Antibody Fv variants against the effector CFEM8

The target is the CFEM domain of effector CFEM8 from Marssonina brunnea f. sp. multigermtubi.

Target sequence: QSMDGIPTCALQCLAQAVVTGGCEASDQACQCGPAREAITAAATPCLLSACTDAADLATAASVGNGMCDKYKMGGDDAAPSPSVNTPAAAAPYPT

Starting design, with heavy (H:) and light (L:) chains each numbered sequentially: VH: QVQLVQSGAEVKKPGASVKVSCKAFGYTFTSYLIHWVRQAPGQGLEWVGWIFPLVDMINYAQKFQGRVTMTRDTSISTAYMELSRLRSDDTAVYYCARFVLKYKPLDIWGQGTMVTVSS VL: DIQMTQSPSSVSASVGDRVTIACRASESISNHLNWYQQRPGKAPQLLIYAASKLQSGVPSRFSGSGSGTDFTLTINSLQPEDFATYYCQQFMGASLTFGGGTKLEIK

Predicted complex (target, then binder):
């Protein structure tokens, strides 16, 4: 695994999805705000193609949700809402 | 033995909802996606969508968006598909099937659940 | 969505015959093409995965070939239990697609 526990299979997928969603790599407000759904939609096909281990796929999907939950809460630990009918995917962490 | 066992046949009126269950045996339920596929009488196979039970990750075929909900209860290794606002052309056998991430086949299928929608 | 075209839609054949069924994808799917057999009244069963690999328990008279967009299922020396409907399937992006099916009937 690489930075922040993101599986190696997911790194390129998440980076490309952030670009496809129209966000800069370091812009968490964009990634967790208006572009989150577009990033998730772009990442999901890539992740399903690249990650053939179920644990890696699950980790990749969970990391982005956790990052955005912490960002939006600003320290509030409210449980995330159940996802609607759209797949969720992780966004890359900026460095 | 690895298998998927589905709930029994349902007869519904137009406008109602149906919820079909799919219980997994003999494998780690959360490690595989579950797809739902239907087959109207005399017709081919039609994909409805998938759920990844380990996380809240789902995808629905566009045709069913807004009418289908896929859920799971990992404590009993069971996946569910609910279809609302039923109409007569929803009459079909509904299958659940286990999806393997490598090469993307549906390697284990449930026995099917007949859903009949009639007045 | 990737469209999967199967041909023929039906075929009549005799026990002992060799039958070939074609499946074409609207864009390249590499070798991620799977074949299913469905006997009347039964759930489909996985027959071939990754274009050419036989699923456990499948007789060697079944074979698959192809890559990219054009794929073939071949049944050598048909047996009575092979009269069924055959479907190809792919998964690209986040969506799964089946071909329209080929019904294999006894002549």
């Amino acid at each position: 695994q690489s930075m922040d526990g993101i599986p190696t299979c997911a790194l390129q997928c998440l980076a490309q999805a952030v670009v496809t969603g129209g966000c800069e790599a370091s812009d968490q407000a964009c990634q967790c705000g208006p572009a989150r759904e577009a990033i998730t939609a772009a990442a999901t096909p890539c992740l399903l193609s690249a990650c053939t281990d179920a644990a890696d796929l699950a980790t990749a999907a969970s990391v982005g949700n956790g990052m955005c939950d912490k960002y939006k809460m600003g320290g509030d630990d409210a449980a995330p809402s159940p996802s609607v009918n759209t797949p969720a995917a992780a966004a890359p962490y900026p460095t | 033995q690895v298998q998927l066992v589905q709930s029994g046949a349902e007869v519904k009126k137009p406008g109602a909802s149906v919820k079909v269950s799919c219980k997994a045996f003999g494998y780690t339920f959360t490690s595989y996606l579950i797809h739902w596929v239907r087959q109207a009488p005399g017709q081919g196979l039609e994909w409805v969508g998938w759920i990844f039970p380990l996380v809240d990750m789902i995808n629905y075929a566009q045709k069913f968006q807004g009418r289908v909900t896929m859920t799971r209860d990992t404590s009993i290794s069971t996946a569910y598909m609910e279809l609302s606002r039923l109409r007569s052309d929803d009459t079909a056998v509904y299958y659940c099937a286990r999806f393997v991430l490598k090469y993307k086949p549906l390697d284990i299928w449930g026995q099917g659940t007949m859903v009949t929608v009639s007045s | 969505d990737i469209q999967m075209t199967q041909s023929p839609s039906s075929v009549s054949a005799s026990v002992g015959d060799r039958v070939t069924i074609a499946c074409r994808a609207s864009e390249s799917i590499s070798n991620h093409l799977n074949w299913y057999q469905q006997r009347p009244g039964k759930a489909p069963q996985l027959l071939i995965y990754a274009a050419s690999k036989l699923q456990s328990g499948v007789p060697s008279r079944f074979s698959g070939s192809g890559s990219g967009t054009d794929f073939t299922l071949t049944i050598n020396s048909l047996q009575p239990e092979d009269f069924a409907t055959y479907y190809c399937q792919q998964f690209m992006g986040a969506s799964l697609t089946f071909g329209g099916g080929t019904k294999l009937e006894i002549k």

All structures and outcomes here are computed predictions, and none has been checked by experiment.

Trial 1 makes H:Asp56Gly in CDR-H2 of the starting design, where the aspartate has no lasting contact with the target. The variant comes out level in the prediction, and the start remains the working design. Glycine finds no partner either, although neighboring H:Met57 now rests against target Leu57. The acidic side chain seems to contribute little.

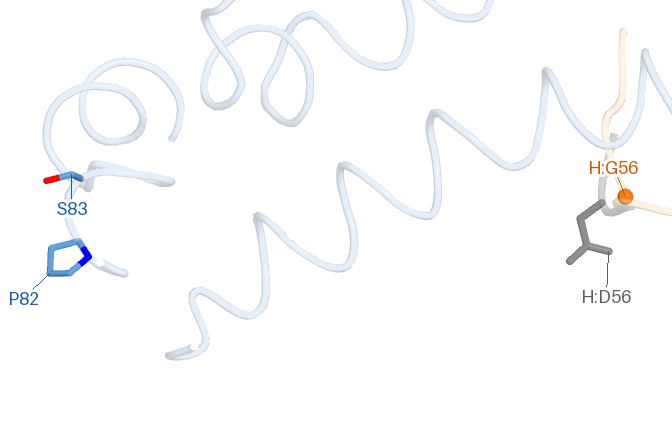
H:Asp56Gly with target Pro82 and Ser83, showing the old side chain in gray, the new residue in orange and the target's residues in blue. Throughout, dashed lines are the polar contacts of just the one model drawn; the text goes by what most predictions agree on, which may be fewer bonds.

Trial 2 is L:Leu96Ala, at a CDR-L3 leucine that does not consistently reach the target. It comes out ahead in the prediction and becomes the working design. The alanine is also out of contact, so no direct interaction explains the gain. A smaller side chain may let the surrounding loops settle differently.

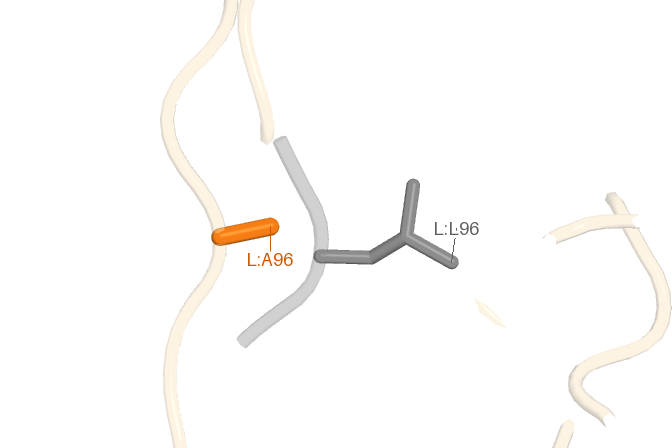
L:Leu96Ala, with no target residue near enough to draw.

Trial 3 tests H:Met57Leu in CDR-H2, where the methionine grazes target Thr44 and Ala61. The prediction puts it behind the working design. The complex no longer has a reliable arrangement, so the leucine's contacts cannot be read. Both residues are hydrophobic, which suggests that the reach or flexibility of unbranched methionine matters here.

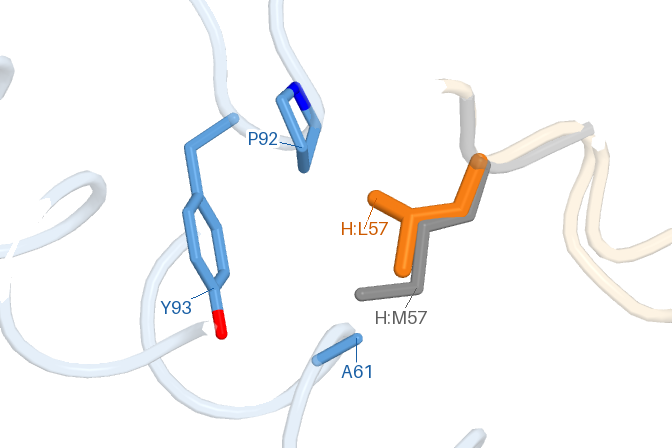
H:Met57Leu with target Ala61, Pro92 and Tyr93, the old binder overlaid on the new pose.

Trial 4 introduces H:Ser31Thr in CDR-H1, at a serine that just brushes target Ala54. This variant comes out behind, and serine stays. Threonine sits more fully against target Ala54, H:Met57 meets target Asn85, and H:Ile58 gains a backbone hydrogen bond to target Asn85 and a contact with target Thr86. These additions do not explain the loss, but they show that more contact need not mean a better prediction.

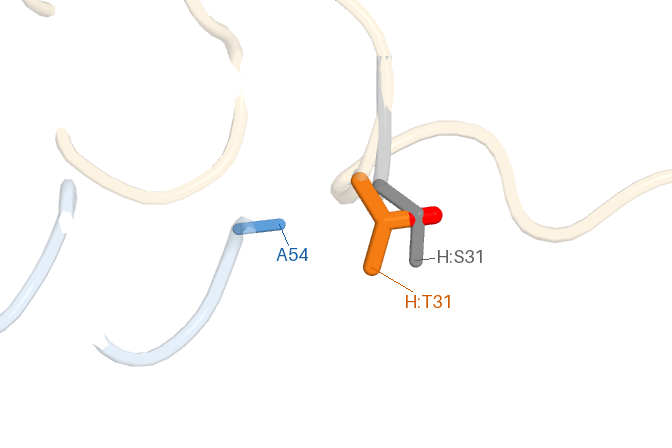
H:Ser31Thr beside target Ala54, with the old binder superimposed on the new pose.

Trial 5 is L:Phe91Tyr in CDR-L3, where the phenylalanine ring lies against target Leu48. It falls far behind in the prediction, and the binder's placement becomes uncertain. Tyrosine adds only a hydroxyl, so a likely cause is that this hydrophobic contact has no room or hydrogen-bonding partner for a polar tip.

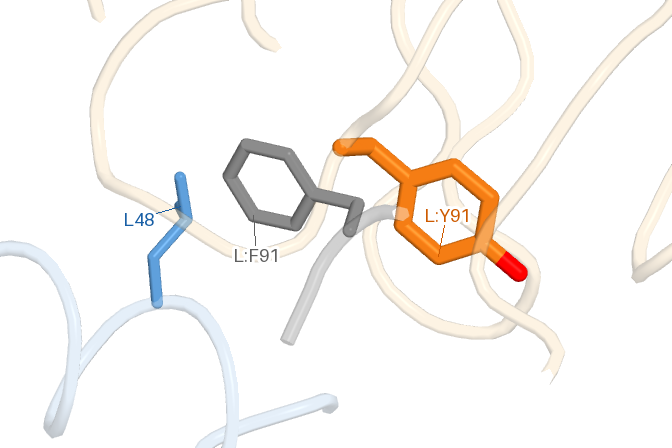
L:Phe91Tyr next to target Leu48.

Trial 6 makes H:Lys104Asn in CDR-H3. The lysine forms a hydrogen bond to the backbone of target Leu48. The variant comes out far behind, with no dependable binding geometry. Asparagine can also donate hydrogen bonds, but it is shorter and uncharged and may be unable to reach the same backbone.

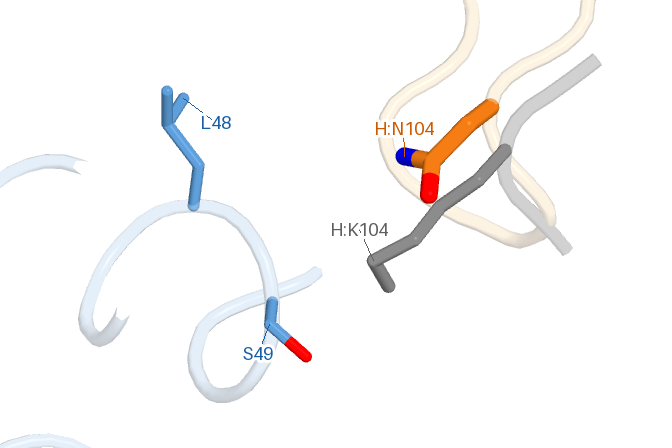
H:Lys104Asn with target Leu48 and Ser49.

Trial 7 combines H:Trp50Met + H:Leu101His + L:Ala94Phe. In the working design, H:Trp50 of CDR-H2 covers target Thr44 and Leu48, H:Leu101 of CDR-H3 sits against target Thr52, Ala54 and Leu57, and L:Ala94 of CDR-L3 touches target Pro45. The combination lands far behind in the prediction, and its contacts are unresolved. Removing a broad ring, adding polarity and enlarging a small residue could each hurt, and this trial cannot separate them.

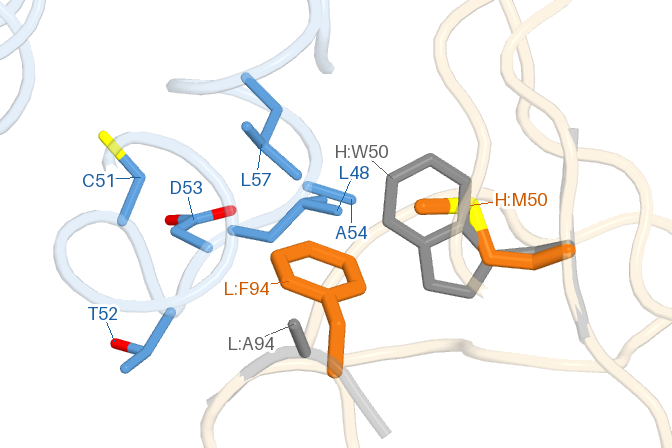
L:Ala94Phe and H:Trp50Met with target Leu48, Thr52, Ala54 and Leu57, the old binder overlaid on the new pose.

Trial 8 tests L:Ser52Asp in CDR-L2, where the serine has no stable target partner. The two designs come out about even, and the mutation is not carried forward. Aspartate also stays off the target, which probably explains why the charge is tolerated. Elsewhere, H:Asp56 meets target Pro87 and H:Ile58 meets target Pro87 and Ala88, with no evident benefit.

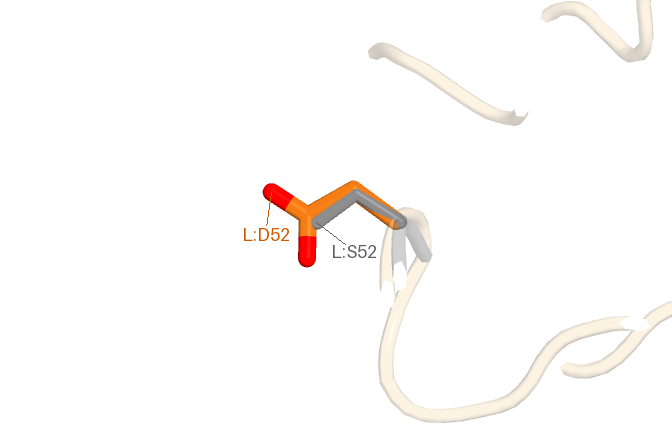
L:Ser52Asp, with the old binder superimposed on the new pose and no target residue in drawing range.

Trial 9 brings together H:Trp50Phe + H:Phe52Tyr + H:Leu101Tyr. H:Trp50 contacts target Thr44 and Leu48, H:Phe52 of CDR-H2 lies across target Ala54, Leu57 and Ala58, and H:Leu101 meets target Thr52, Ala54 and Leu57. The prediction leaves this variant far behind and cannot place it reliably. All the replacements are aromatic, so aromatic character alone appears insufficient on this largely nonpolar surface. No single mutation can be blamed.

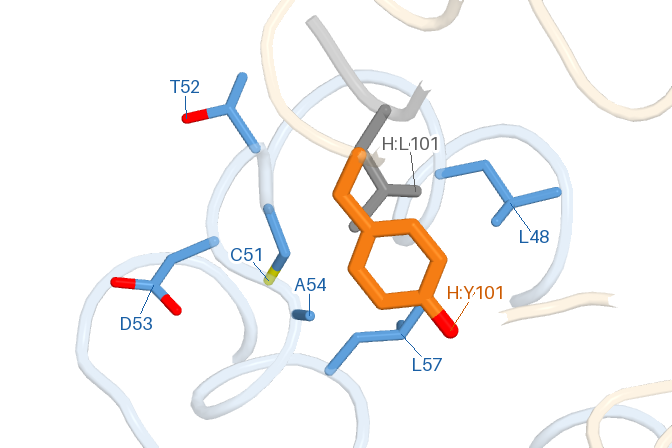
H:Leu101Tyr among target Leu48, Cys51, Thr52, Asp53, Ala54 and Leu57.

Trial 10 is H:Leu54Glu, at a CDR-H2 leucine resting on target Ala58. It comes out level, leaving the working design as it is. Glutamate keeps that contact. H:Val55 picks up target Ala61 and H:Met57 picks up target Pro87 and Ala88, while H:Trp50 loses target Leu48. The tolerance for a charge suggests that H:54 is a partly exposed edge position.

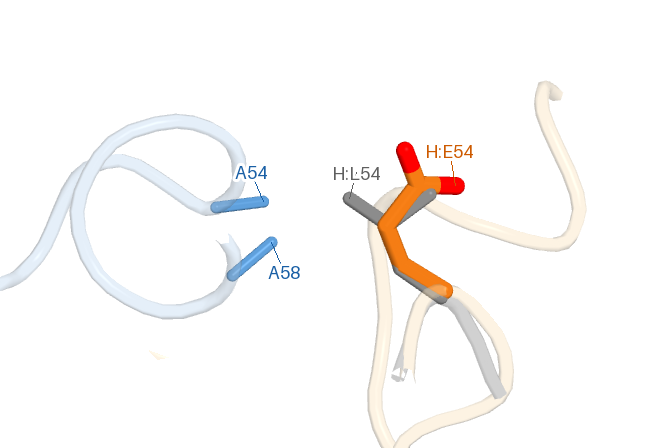
H:Leu54Glu beside target Ala54 and Ala58.

Trial 11 makes L:Phe91Leu, replacing the CDR-L3 ring that contacts target Leu48. The variant comes out far behind in the prediction, with no trustworthy pose. Leucine is hydrophobic but smaller and not flat. Taken with the tyrosine result, this suggests that the position needs both the shape of the ring and its nonpolar edge.

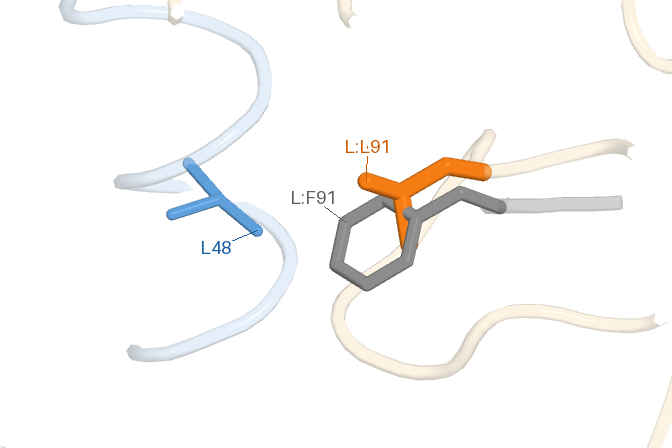
L:Phe91Leu with target Leu48.

Trial 12 introduces H:Lys102Asn in CDR-H3, where the lysine only skims target Thr52. The prediction puts it far behind, and the binding mode is left in doubt. So light a contact does not explain so large a loss. The lysine's charge or its influence on the loop's shape may be involved.

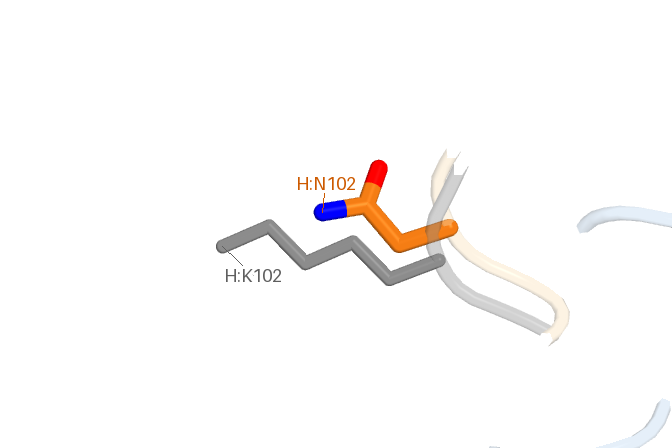
H:Lys102Asn, with the old binder overlaid on the new pose and no target residue close enough to show.

Trial 13 repeats H:Asp56Gly, now in the presence of L:Leu96Ala. The aspartate still has no regular target contact. Again the result is level, and aspartate is retained. Glycine lightly touches target Tyr93, Pro94 and Thr95, which also meet H:Met57, H:Ile58 and H:Arg72, respectively. This proline-rich end of the target is probably flexible, so contacts with it may be incidental.

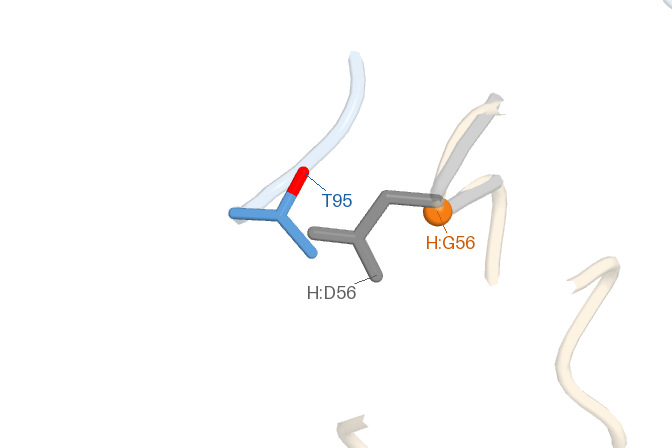
H:Asp56Gly near target Thr95.

Trial 14 tests H:Leu101Arg, at the CDR-H3 leucine lying against target Thr52, Ala54 and Leu57. It comes out far behind the working design. The model offers no credible set of new contacts. A long, charged side chain is probably a poor match for the small hydrophobic patch that leucine covers.

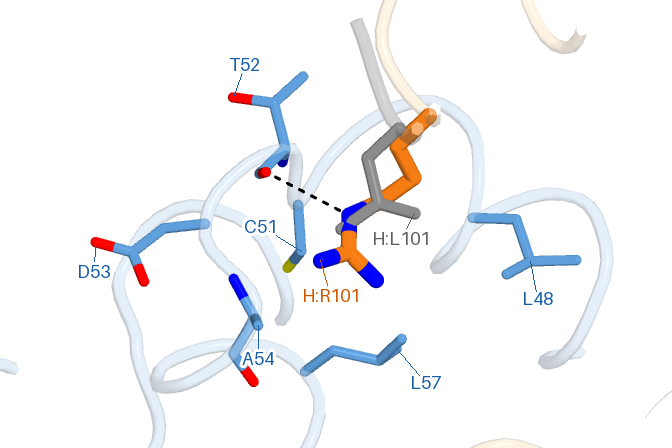
H:Leu101Arg among target Leu48, Cys51, Thr52, Asp53, Ala54 and Leu57.

Trial 15 combines H:Lys104Leu + L:Gln55Glu + L:Met92Tyr. The lysine hydrogen-bonds to the backbone of target Leu48, while L:Gln55 in CDR-L2 and L:Met92 in CDR-L3 have no persistent target contacts. The set falls far behind in the prediction, with an uncertain pose. A leucine side chain cannot make that hydrogen bond, which fits the loss with asparagine in trial 6, but the light-chain mutations may also contribute.

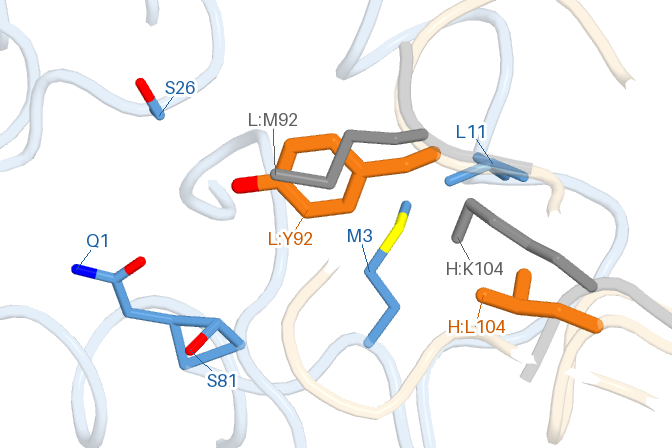
H:Lys104Leu and L:Met92Tyr with target Gln1, Met3, Leu11, Ser26 and Ser81, the old binder overlaid on the new pose.

Trial 16 is L:Ala94Trp in CDR-L3, where the alanine sits against target Pro45. This variant comes out far behind, and its position on the target cannot be trusted. The large indole probably does not fit where a methyl group did. Phenylalanine may have posed the same problem in trial 7.

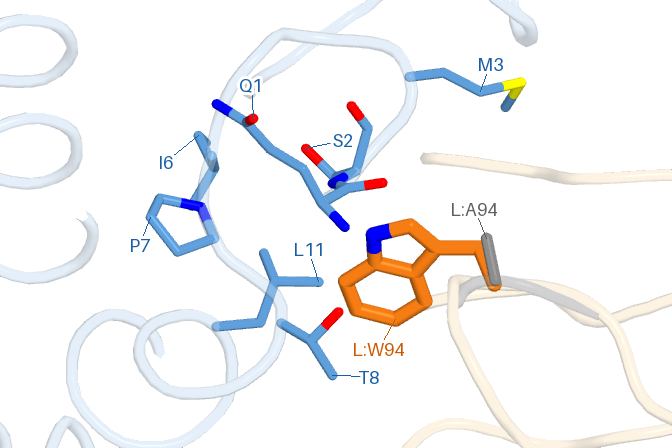
L:Ala94Trp with target residues including Met3, Ile6, Pro7 and Leu11, the old binder superimposed on the new pose.

Trial 17 makes H:Leu101His alone, again replacing the leucine that meets target Thr52, Ala54 and Leu57. The prediction places it far behind and yields no settled complex. This mutation is therefore damaging even without its companions from trial 7. The histidine and arginine results suggest a need for a compact, nonpolar side chain, and the tyrosine in trial 9 is consistent with that.

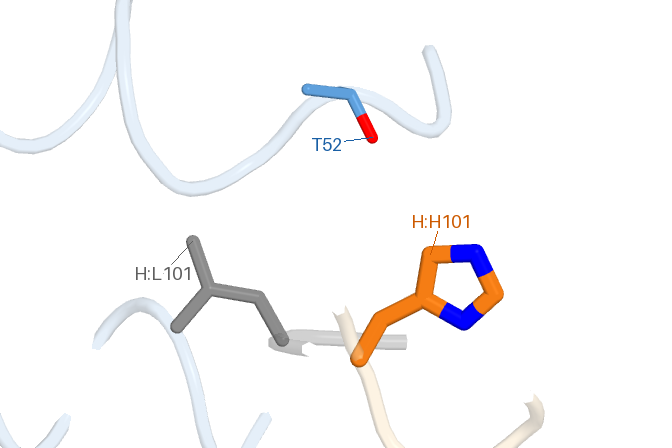
H:Leu101His near target Thr52, with the old binder overlaid on the new pose.

Trial 18 brings together H:Leu54Ala + L:Ser30Gly + L:His32Asn. The leucine rests on target Ala58, and neither CDR-L1 residue holds a target contact. The combination comes out ahead in the prediction, and all three mutations enter the working design. H:Ala54 only grazes target Ala58, while the new light-chain residues remain out of contact. The contacts do not explain the gain, and no one mutation can be credited. As in trial 10, leucine at H:54 appears dispensable.

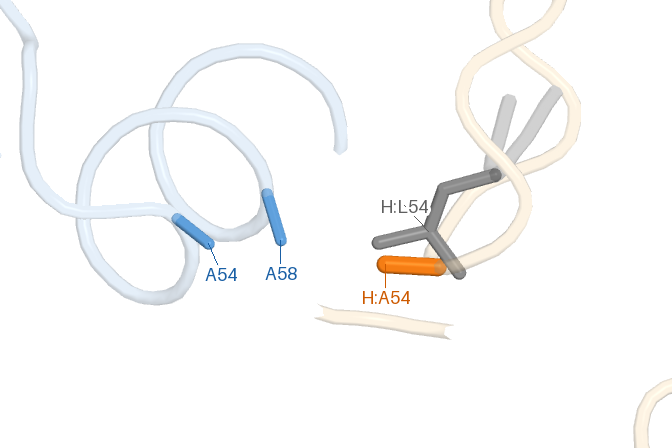
H:Leu54Ala beside target Ala54 and Ala58.

Trial 19 tests H:Phe99Gly in CDR-H3, where the phenylalanine makes no sustained contact with the target. It comes out ahead and becomes the working design. Glycine has no target partner either, but H:Leu33 of CDR-H1 now lies against target Leu48. Removing the ring may free space or loosen the loop enough to permit that contact.

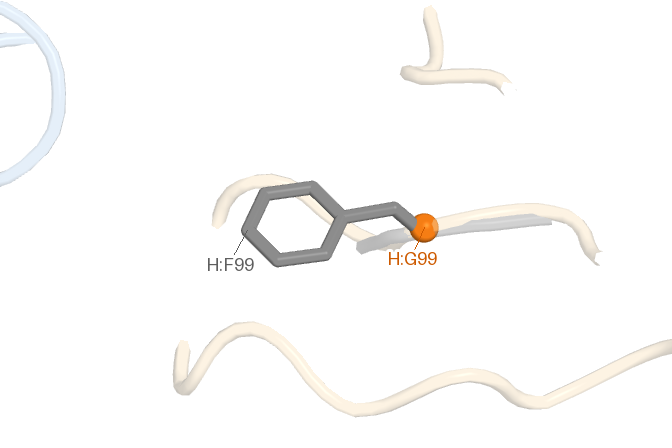
H:Phe99Gly, with no target residue near enough to draw.

The best design of the series carries H:Leu54Ala + H:Phe99Gly + L:Ser30Gly + L:His32Asn + L:Leu96Ala. It comes out far ahead of the start in the prediction, and its interface is modelled with moderate confidence.

Final design: VH: QVQLVQSGAEVKKPGASVKVSCKAFGYTFTSYLIHWVRQAPGQGLEWVGWIFPAVDMINYAQKFQGRVTMTRDTSISTAYMELSRLRSDDTAVYYCARGVLKYKPLDIWGQGTMVTVSS VL: DIQMTQSPSSVSASVGDRVTIACRASESIGNNLNWYQQRPGKAPQLLIYAASKLQSGVPSRFSGSGSGTDFTLTINSLQPEDFATYYCQQFMGASATFGGGTKLEIK

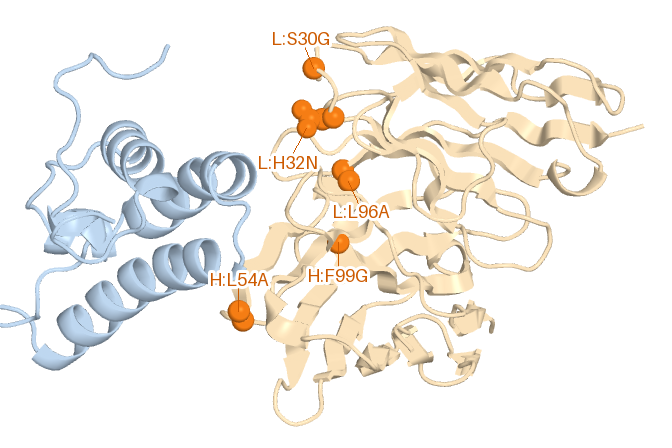
The whole final complex, with the target in pale blue, the binder in pale orange and the side chains that differ from the start as orange spheres.

The predictions favor a closely fitted, mostly nonpolar surface over the target's helical residues Thr44, Pro45, Leu48, Ala54, Leu57, Ala58 and Ala61, together with its loop residue Thr52. H:Leu33, H:Trp50 and L:Phe91 gather around target Leu48. H:Phe52 and H:Leu101 share target Ala54 and Leu57, H:Met57 spans target Thr44 and Leu57, H:Val55 covers target Ala58 and Ala61, and L:Ala94 meets target Pro45.

Single mutations support a plain aromatic ring at L:91, a compact aliphatic residue at H:101, a small residue at L:94, methionine over leucine at H:57 and serine over threonine at H:31. They also favor lysine over asparagine at H:102 and H:104, although neither lysine is among the final model's main contacts. Keeping H:Trp50 and H:Phe52 is reasonable given their contacts, but they were changed only in combinations.

The changes to avoid are polarity or charge in the hydrophobic center and bulk opposite target Pro45. Extra contacts with the target's C-terminal stretch bring no predicted advantage, while H:54, H:56 and L:52 tolerate the substitutions tried. Every variant that comes out ahead has smaller side chains at positions with peripheral or no target contact, though H:Lys102Asn shows that such trimming is not always safe. On balance, the predictions favor preserving the central contacts and selectively reducing bulk around them, most clearly at L:96 and H:99.